# Side-chain swaps in a nanobody against molybdopterin-guanine dinucleotide biosynthesis protein A

The target is molybdopterin-guanine dinucleotide biosynthesis protein A from Paenibacillus.

Target sequence: MLSGVILAGGNHGSTKGESTVFRRIQGETLLQRQIREMRKCCGEITIVADDPRPFLRQVDRDIRIITDYYVGKGMLGGMHAGLSLSKHRAVWIIGCHMPYPSVDAAELMALRLEEGLDAVLPMIGGRLHPLHGIYDRSCAVYFGQFLENGHTEADGLVHQLRYQAVAETDFGYQGMDVGFVRTLEEGGEALTGFLAGEGQASKSFK

Starting nanobody, numbered sequentially along the chain: EVQLVESGGGVVQPGGSLRLSCVASRIISGGILMAWYRQTPGNQRDWLATIFSAGALGYADSVKGRFTVSRDNAKNTVYLQMNSLRPEDTALYYCRDFWRDYWGQGTLVTVSS

Co-folded model of the target and the binder:
């Protein structure tokens, strides 16, 4: 079983202070799409938000809503909070503006979360995609230490993790497309939001 | 506890077909991540095919185009349809449930020339 974490934090591209997860595609919120997909393999789902109040009547009672421990630290603060409270070893983290999460891609990455790895991340289009990734919950310690040292840049932390990259060809070999990394920015356009950084394959699959 | 029971093995001529079944001992709620493996004596189990919870299908190159995985959720069963069988397909065939980390006992397939 996976623990699912949705980073729904504050004003991610909303001019009204609403989370991007409430934006709609074809009559459905991003949040509804994200929860539906995560329920296919997650034993629990947690929403990390700056303000929990908009979510209290939008989701089923079994979904946990938490706030960041490191207030004002953006995405890393949300990841730290989600990892720290997850019950399962393998944690599927998705960003708020991801309309097409894939349980099958998450399962492939979870199969590759070997002992000693902190994360398994998609490498698509020559870029890592940490906001659709599988993390060992124990790496919350590194997120906390990074934030306490005053660092807030996600790509700096990701490059310090022991991770395995899963290439586009690996997803294709398993019959998967890679549309799950597409993002939605404010205004409804699809984003190709990638973290800046170099791709590293750290270990072969066992 | 979930137990997996493979069946459908037997003896078949080269070029023949068999359908293997993997039945779980209780209803599996939520996602079903299942894989087929085979093993010859003295060797490690070789991965053959995977069916993911939302239905993605992966196949090893050695069986792609000849083997097909399918699922019947109502019967709590995953199938391996094996066509164009070859003598080198002779092995003990296993199913594995990843989320519960359980293996079946295996079913023997013999392809005799």
């Amino acid at each position: 079983m996976l623990s699912g974490v949705i980073l729904a934090g504050g004003n991610h591209g909303s001019t009204k202070g609403e989370s991007t997860v409430f934006r709609r595609i074809q009559g459905e919120t991003l949040l509804q799409r994200q929860i539906r997909e995560m329920r296919k393999c997650c034993g629990e789902i947690t929403i990390v938000a700056d303000d929990p109040r908009p979510f209290l009547r939008q989701v089923d009672r079994d979904i946990r809503i938490i706030t960041d421990y490191y207030v004002g630290k953006g995405m890393l603060g949300g990841m730290h909070a989600g990892l720290s409270l997850s019950k399962h070893r393998a944690v599927w983290i998705i960003g708020c503006h991801m309309p097409y999460p894939s349980v099958d891609a998450a399962e492939l990455m979870a199969l590759r979360l070997e002992e000693g790895l902190d994360a398994v991340l998609p490498m698509i289009g020559g870029r890592l995609h940490p906001l659709h990734g599988i993390y060992d919950r124990s790496c919350a310690v590194y997120f906390g230490q990074f934030l306490e040292n005053g660092h807030t840049e996600a790509d700096g932390l990701v490059h310090q993790l022991r991770y395995q990259a899963v290439a586009e060809t690996d997803f294709g070999y398993q019959g998967m497309d890679v549309g799950f990394v597409r993002t939605l920015e404010e205004g409804g356009e699809a984003l190709t939001g990638f973290l800046a950084g170099e791709g590293q394959a750290s270990k072969s699959f066992k | 506890e979930v137990q997996l029971v493979e069946s459908g093995g037997g003896v078949v001529q080269p070029g023949g077909s068999l359908r293997l079944s993997c039945v779980a001992s209780r209803i599996i709620s939520g996602g079903i991540l299942m894989a087929w493996y085979r093993q010859t004596p003295g060797n490690q189990r070789d991965w053959l095919a995977t069916i993911f919870s939302a239905g993605a299908l992966g196949y090893a190159d050695s069986v792609k185009g000849r083997f097909t995985v399918s699922r019947d959720n109502a019967k709590n069963t995953v199938y391996l349809q094996m066509n164009s069988l070859r003598p080198e397909d002779t092995a003990l065939y296993y199913c594995r449930d990843f989320w519960r980390d359980y293996w079946g006992q295996g079913t023997l397939v013999t392809v005799s020339s």

Nothing here is measured: every structure and every effect on binding is a prediction.

## Step 1: F98→Y

What's the verdict on F98→Y in the binder's CDR3: tighter, looser or the same?

Result: About the same predicted binding, so the starting design stays.

Phenylalanine rests against the target's L111, and tyrosine does likewise. The ring probably supplies the hydrophobic contact in both cases, and the added hydroxyl finds no partner.

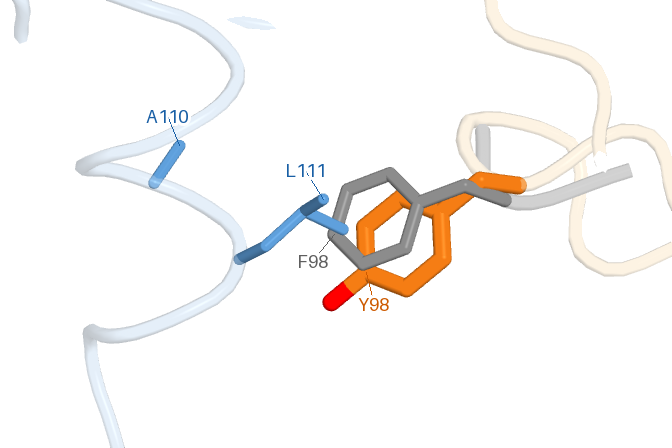
F98→Y beside the target's A110 and L111, with the old side chain in gray, the new one in orange and target residues in blue. Only one of the repeated predictions is pictured each time, with dashes for its possible hydrogen bonds; the text counts only contacts that most of the models share.

## Step 2: G58→Y

What's the likely effect of G58→Y in CDR2?

Result: Likely a large loss in binding, and the swap is dropped.

Glycine only grazes the target's Y173 and Q174. Tyrosine leans on Q174, and the binder's F52 picks up the target's L111, but framework residue W47 loses contact with the target's Y173. The ring may force this edge of the interface to shift, though the contacts hardly explain so large a loss.

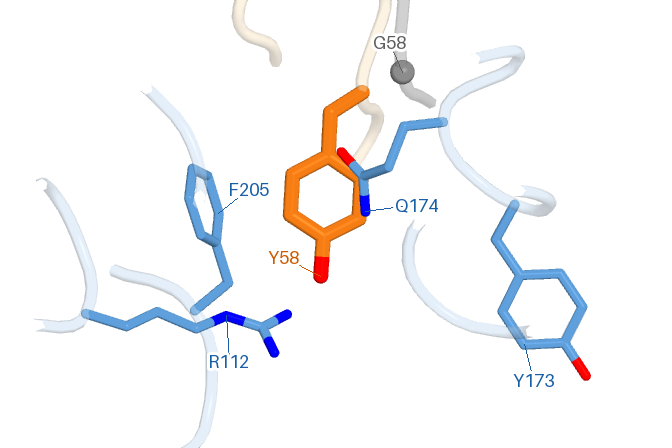
G58→Y with the target's R112, Y173, Q174 and F205.

## Step 3: G31→N/G55→K

Does G31→N/G55→K, in CDR1 and CDR2, bind worse than the best design so far?

Result: Yes, it is predicted to be far worse, and neither swap is kept.

Both glycines make hydrogen bonds through their backbones, G31 to the backbone of the target's K40 and G55 to the target's D104. The variant has no reliable pose. Glycine allows close approaches and backbone angles that other residues resist, which could matter at either site.

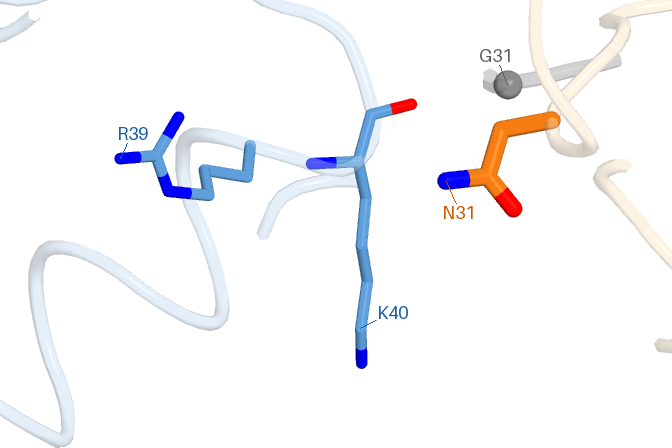
G31→N near the target's R39 and K40, with the variant laid onto the earlier design's pose.

## Step 4: A56→L

Tighter, looser or the same: where does A56→L in CDR2 land?

Result: Much looser in the prediction, so alanine stays.

Alanine sits against the target's D104 and M176 while its backbone hydrogen-bonds to D104. Leucine might seem a good match for methionine, but the nanobody can no longer be placed with confidence. This spot may suit a methyl group better than a branched chain.

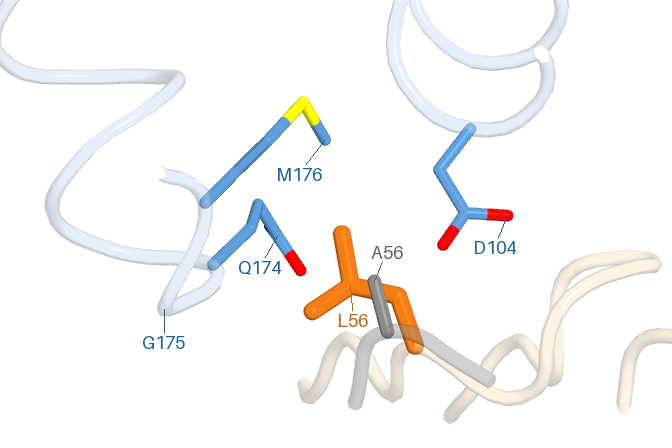
A56→L among the target's D104, Q174, G175 and M176.

## Step 5: G30→Q

What is G30→Q in CDR1 likely to do?

Result: Likely a gain in binding. This becomes the best design so far.

Glycine just brushes the target's K40. Glutamine reaches further, lying against the target's M1 and hydrogen-bonding to the backbone of R39 and C42, where a helix gives way to a loop. Helix ends often leave backbone groups available, and an amide on a flexible arm is well suited to meeting them.

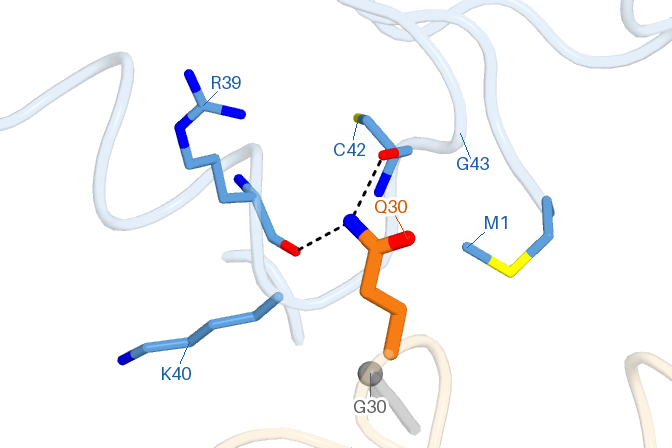
G30→Q with the target's M1, R39, K40, C42 and G43.

## Step 6: A54→I/G58→I

Is the CDR2 pair A54→I/G58→I worse at binding than the best design so far?

Result: Yes, far worse by prediction, and both swaps are discarded.

Before the change, the backbone of A54 bonds to the target's D104, and G58 lies lightly against the target's Y173 and Q174. Afterward no trustworthy pose emerges. Isoleucine branches right next to the backbone and could crowd either position, so the blame cannot be divided.

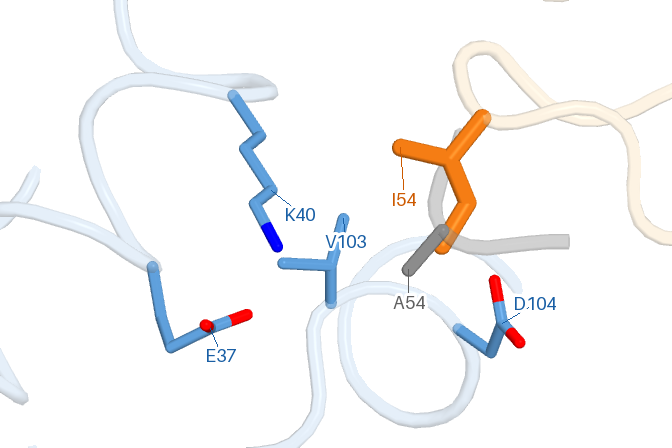
A54→I near the target's E37, K40, V103 and D104.

## Step 7: Q30→S/S53→Y

What's the verdict on Q30→S/S53→Y, in CDR1 and CDR2: tighter, looser or the same?

Result: Far looser, as modelled. The Q30 design stands.

S53 bonds to the target's D104 and E107 through its backbone, and to E107 through its hydroxyl. Tyrosine carries a hydroxyl too, but at the far end of a large ring. At position 30, serine is probably too short to copy glutamine's bonds to the target backbone. Either could hurt, and the variant has no dependable pose to show which does.

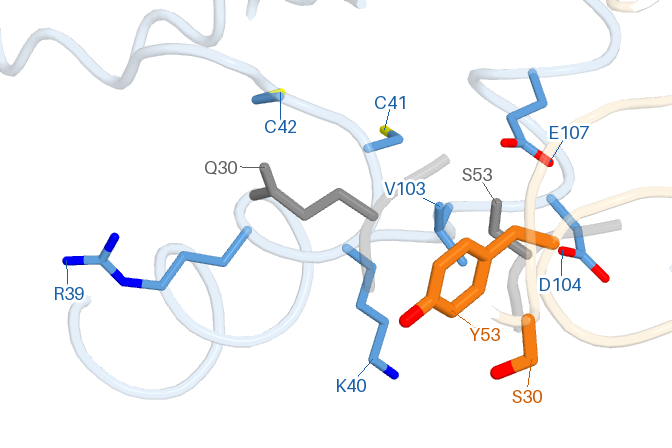
Q30→S/S53→Y with the target's R39, K40, C41, C42, V103, D104 and E107.

## Step 8: S53→T/F98→Y

What's the likely effect of S53→T/F98→Y, in CDR2 and CDR3?

Result: Likely better binding. Both swaps join Q30 in the best design so far.

Threonine keeps serine's hydrogen bonds to the target's D104 and E107, and it adds contact with the target's K40 and V103, plausibly through its extra methyl. Y98 rests on the target's L111 as phenylalanine does. Elsewhere, the binder's Q30 now meets the target's K40, and W99 meets the target's C41.

Since F98→Y makes little difference in step 1, threonine is the likelier source of the gain, although it is not tested alone.

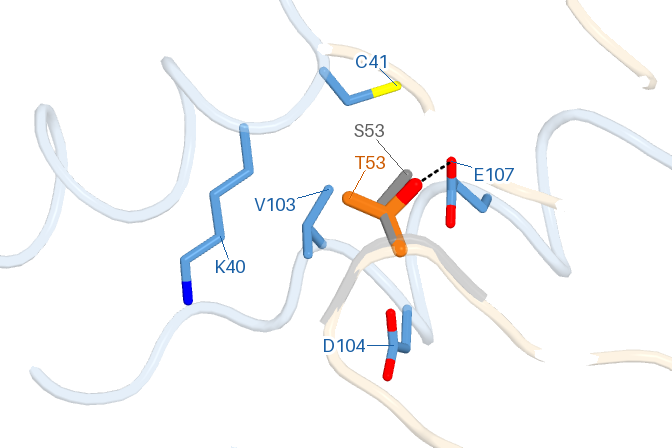
S53→T among the target's K40, C41, V103, D104 and E107.

## Step 9: G31→A/T53→S

Does G31→A/T53→S, in CDR1 and CDR2, fall short of the best design so far?

Result: Yes, its predicted binding is far weaker, and it is set aside.

Alanine loses glycine's backbone bond to the target's K40 and only skims that residue. Next door, Q30 lets go of the target's M1, K40 and C42. Serine keeps the hydrogen bonds at position 53 and still touches the target's V103, but no longer K40. Both swaps give up something at that lysine, so both may contribute.

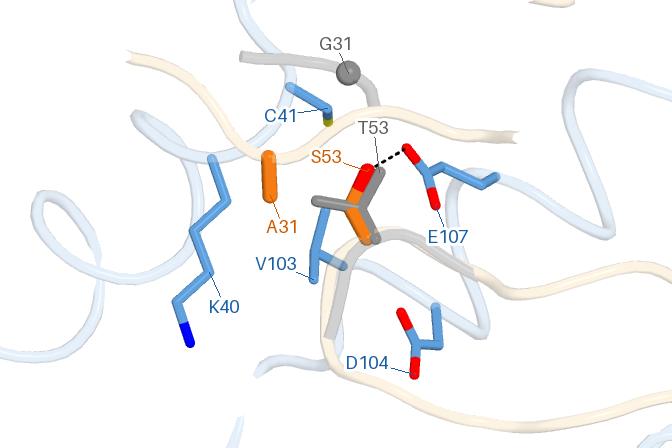
G31→A/T53→S with the target's K40, C41, V103, D104 and E107.

## Step 10: G31→S

Is binding tighter, looser or the same with G31→S in CDR1?

Result: Predicted to be much looser, so glycine stays.

The backbone bond to the target's K40 disappears, and serine holds no lasting contact of its own. The binder's Q30 also loses the target's M1 and K40 and its bond to R39. Together with the asparagine and alanine variants, this single swap suggests that CDR1 needs glycine here to lie close and aim its neighbor.

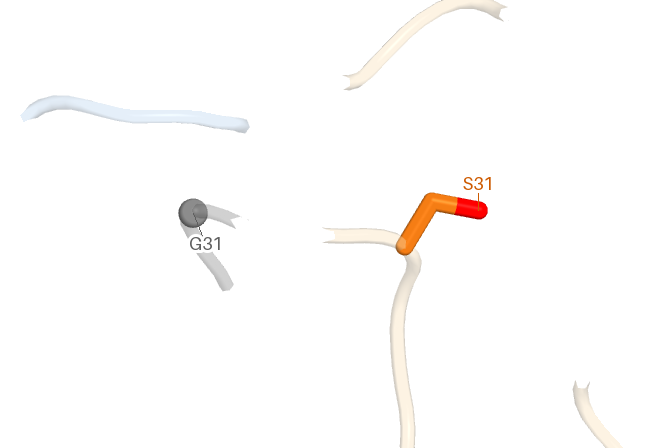
G31→S with the old binder laid onto the new pose and no target residue near enough to draw.

## Step 11: G58→L/Y98→T

What should we expect from G58→L/Y98→T, in CDR2 and CDR3?

Result: Likely a large drop in binding. Neither swap carries forward.

Leucine presses on the target's Q174, which glycine only grazes. Threonine scarcely reaches the target's L111, where the tyrosine ring sits, although the binder's W99 picks up that leucine. Over in CDR1, Q30 loses the target's M1, R39 and K40. Such distant losses hint that the whole nanobody shifts, through added bulk at 58, lost bulk at 98 or both.

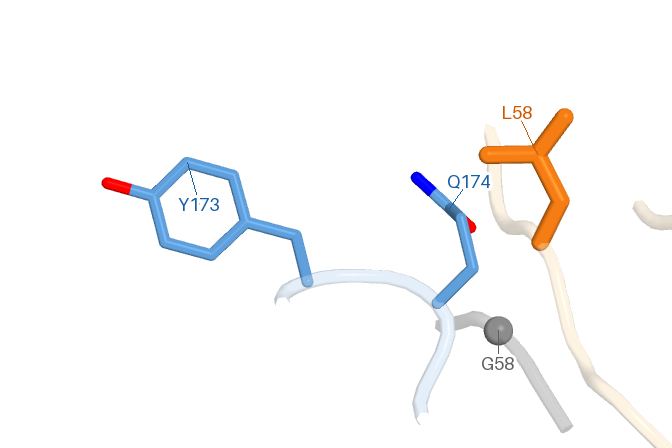
G58→L beside the target's Y173 and Q174.

## Step 12: A56→L/G58→S

Is A56→L/G58→S in CDR2 a worse binder than the best design so far?

Result: Yes, it is computed to be far worse, and it is not kept.

Locally, things look richer. Leucine keeps alanine's contacts and adds the target's Q174, while serine turns glycine's light touch into a hydrogen bond with Q174. But the binder's F52 loses the target's Q174 and M176, and T53 loses the target's V103. The new contacts seem to come at the expense of established ones.

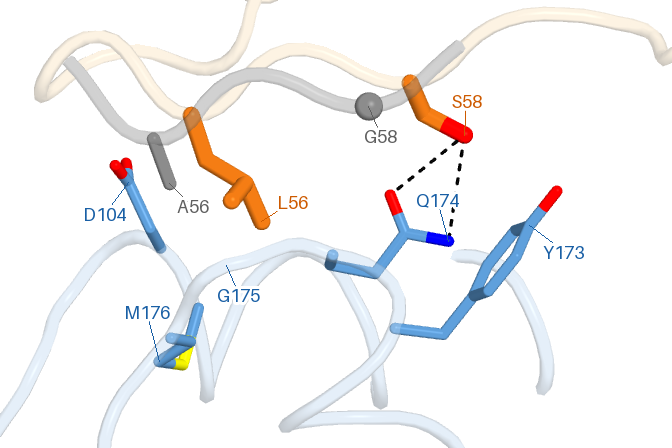
A56→L/G58→S with the target's D104, Y173, Q174, G175 and M176.

## Step 13: G55→K

What's the verdict on G55→K in CDR2: tighter, looser or the same?

Result: Far looser in the model, so G55 remains.

A lysine near the target's acidic D104 might promise a salt bridge, but the variant yields no convincing pose, just as in step 3. Glycine bonds to D104 through its backbone, and the loop shape behind that bond probably matters more than an opposite charge.

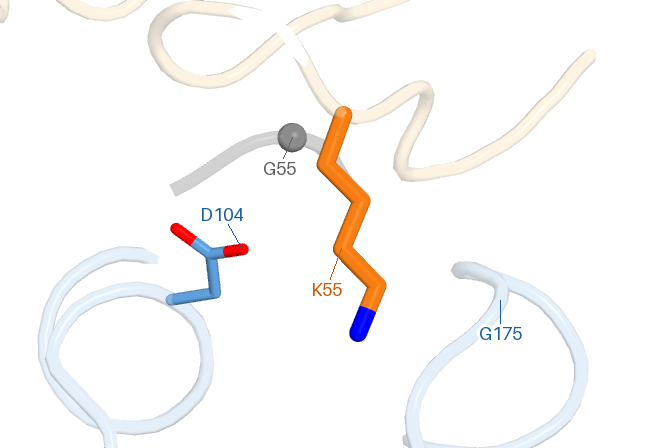
G55→K near the target's D104 and G175, with the variant laid onto the earlier design's pose.

## Step 14: T53→M/G58→K

What's the likely effect of T53→M/G58→K in CDR2?

Result: Likely a heavy loss in binding, and both swaps are dropped.

Methionine lacks the hydroxyl that threonine offers the target's E107, and it needs more room beside the target's K40 and V103. Lysine puts a long, charged chain where glycine skims the target's Y173 and Q174. The variant's placement is too uncertain to say which matters more.

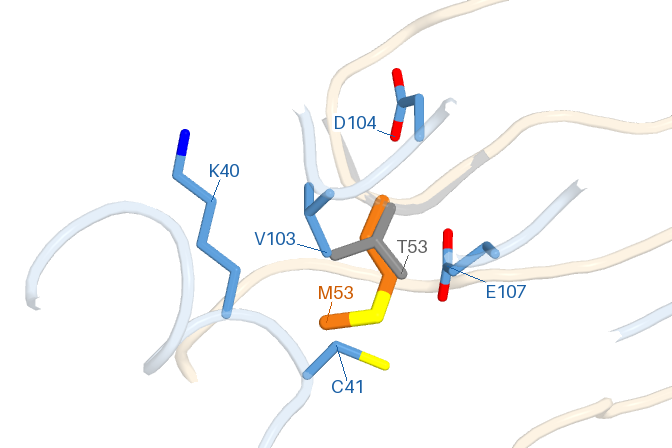
T53→M with the target's K40, C41, V103, D104 and E107, the variant laid onto the earlier design's pose.

## Step 15: Q30→G/A56→L

Does Q30→G/A56→L, in CDR1 and CDR2, bind worse than the best design so far?

Result: Yes, much worse in the prediction, and the best design is unchanged.

Glycine gives up glutamine's hold on the target's M1, R39 and C42, leaving a faint touch on K40. Leucine keeps alanine's contacts and again reaches the target's Q174. The binder's F52 again loses the target's Q174 and M176, and W99 loses the target's C41. The repeat of step 12 suggests that L56 competes with F52 for the same surface.

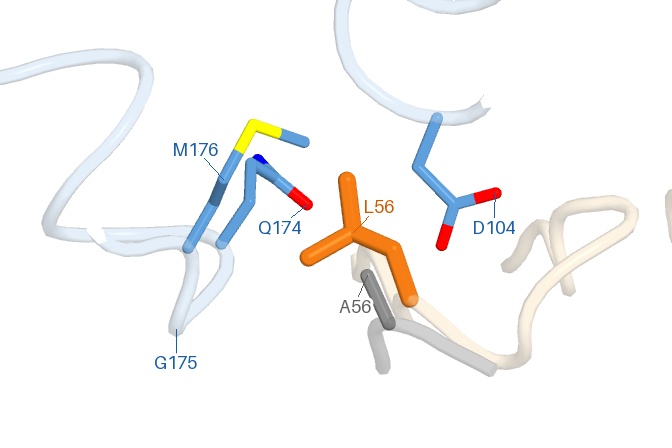
A56→L beside the target's D104, Q174, G175 and M176.

## The final design

The best design overall comes from step 8 and carries G30→Q/S53→T/F98→Y. It has a confidently modelled interface and is predicted to bind far better than the start.

Final sequence: EVQLVESGGGVVQPGGSLRLSCVASRIISQGILMAWYRQTPGNQRDWLATIFTAGALGYADSVKGRFTVSRDNAKNTVYLQMNSLRPEDTALYYCRDYWRDYWGQGTLVTVSS

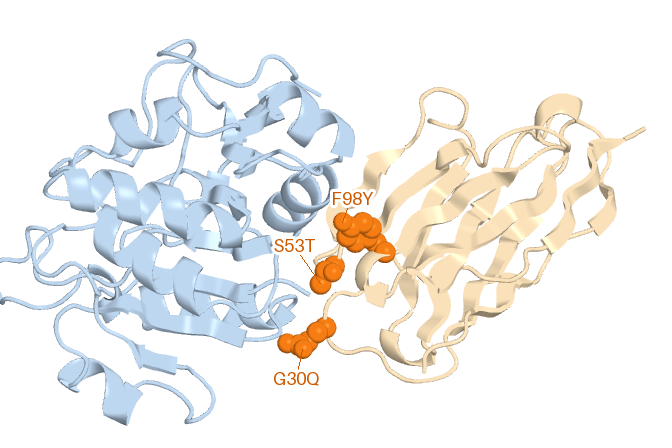
The whole final complex, with the target in pale blue, the binder in pale orange and the side chains that differ from the start as orange spheres.

## What this target wants from a binder

The predictions favor a compact CDR2 against the target's D104 and E107. The backbone of binder residues 53 to 56 bonds to D104, while position 53 suits a small hydroxyl side chain for E107, preferably threonine, which also reaches the target's K40 and V103. In CDR1, they favor glutamine at 30 to meet the target backbone at R39 and C42, and glycine at 31 to approach K40.

Large hydrophobic side chains carry much of the rest. The binder's F52 spans the target's L108, L111 and M176, L33 lies on E107 and L111, and W99 covers M1, L2, C41 and A110 while bonding to E107. None of these is varied, so the case for them rests on modelled contacts alone. At binder position 98, either phenylalanine or tyrosine serves against the target's L111.

The predictions argue against replacing the binder's G31, G55 or G58, or putting leucine at 56. Bulk at 53 or 54 and a small residue at 98 also look risky, though those appear only in paired swaps. A new contact is worth having when the existing ones survive it.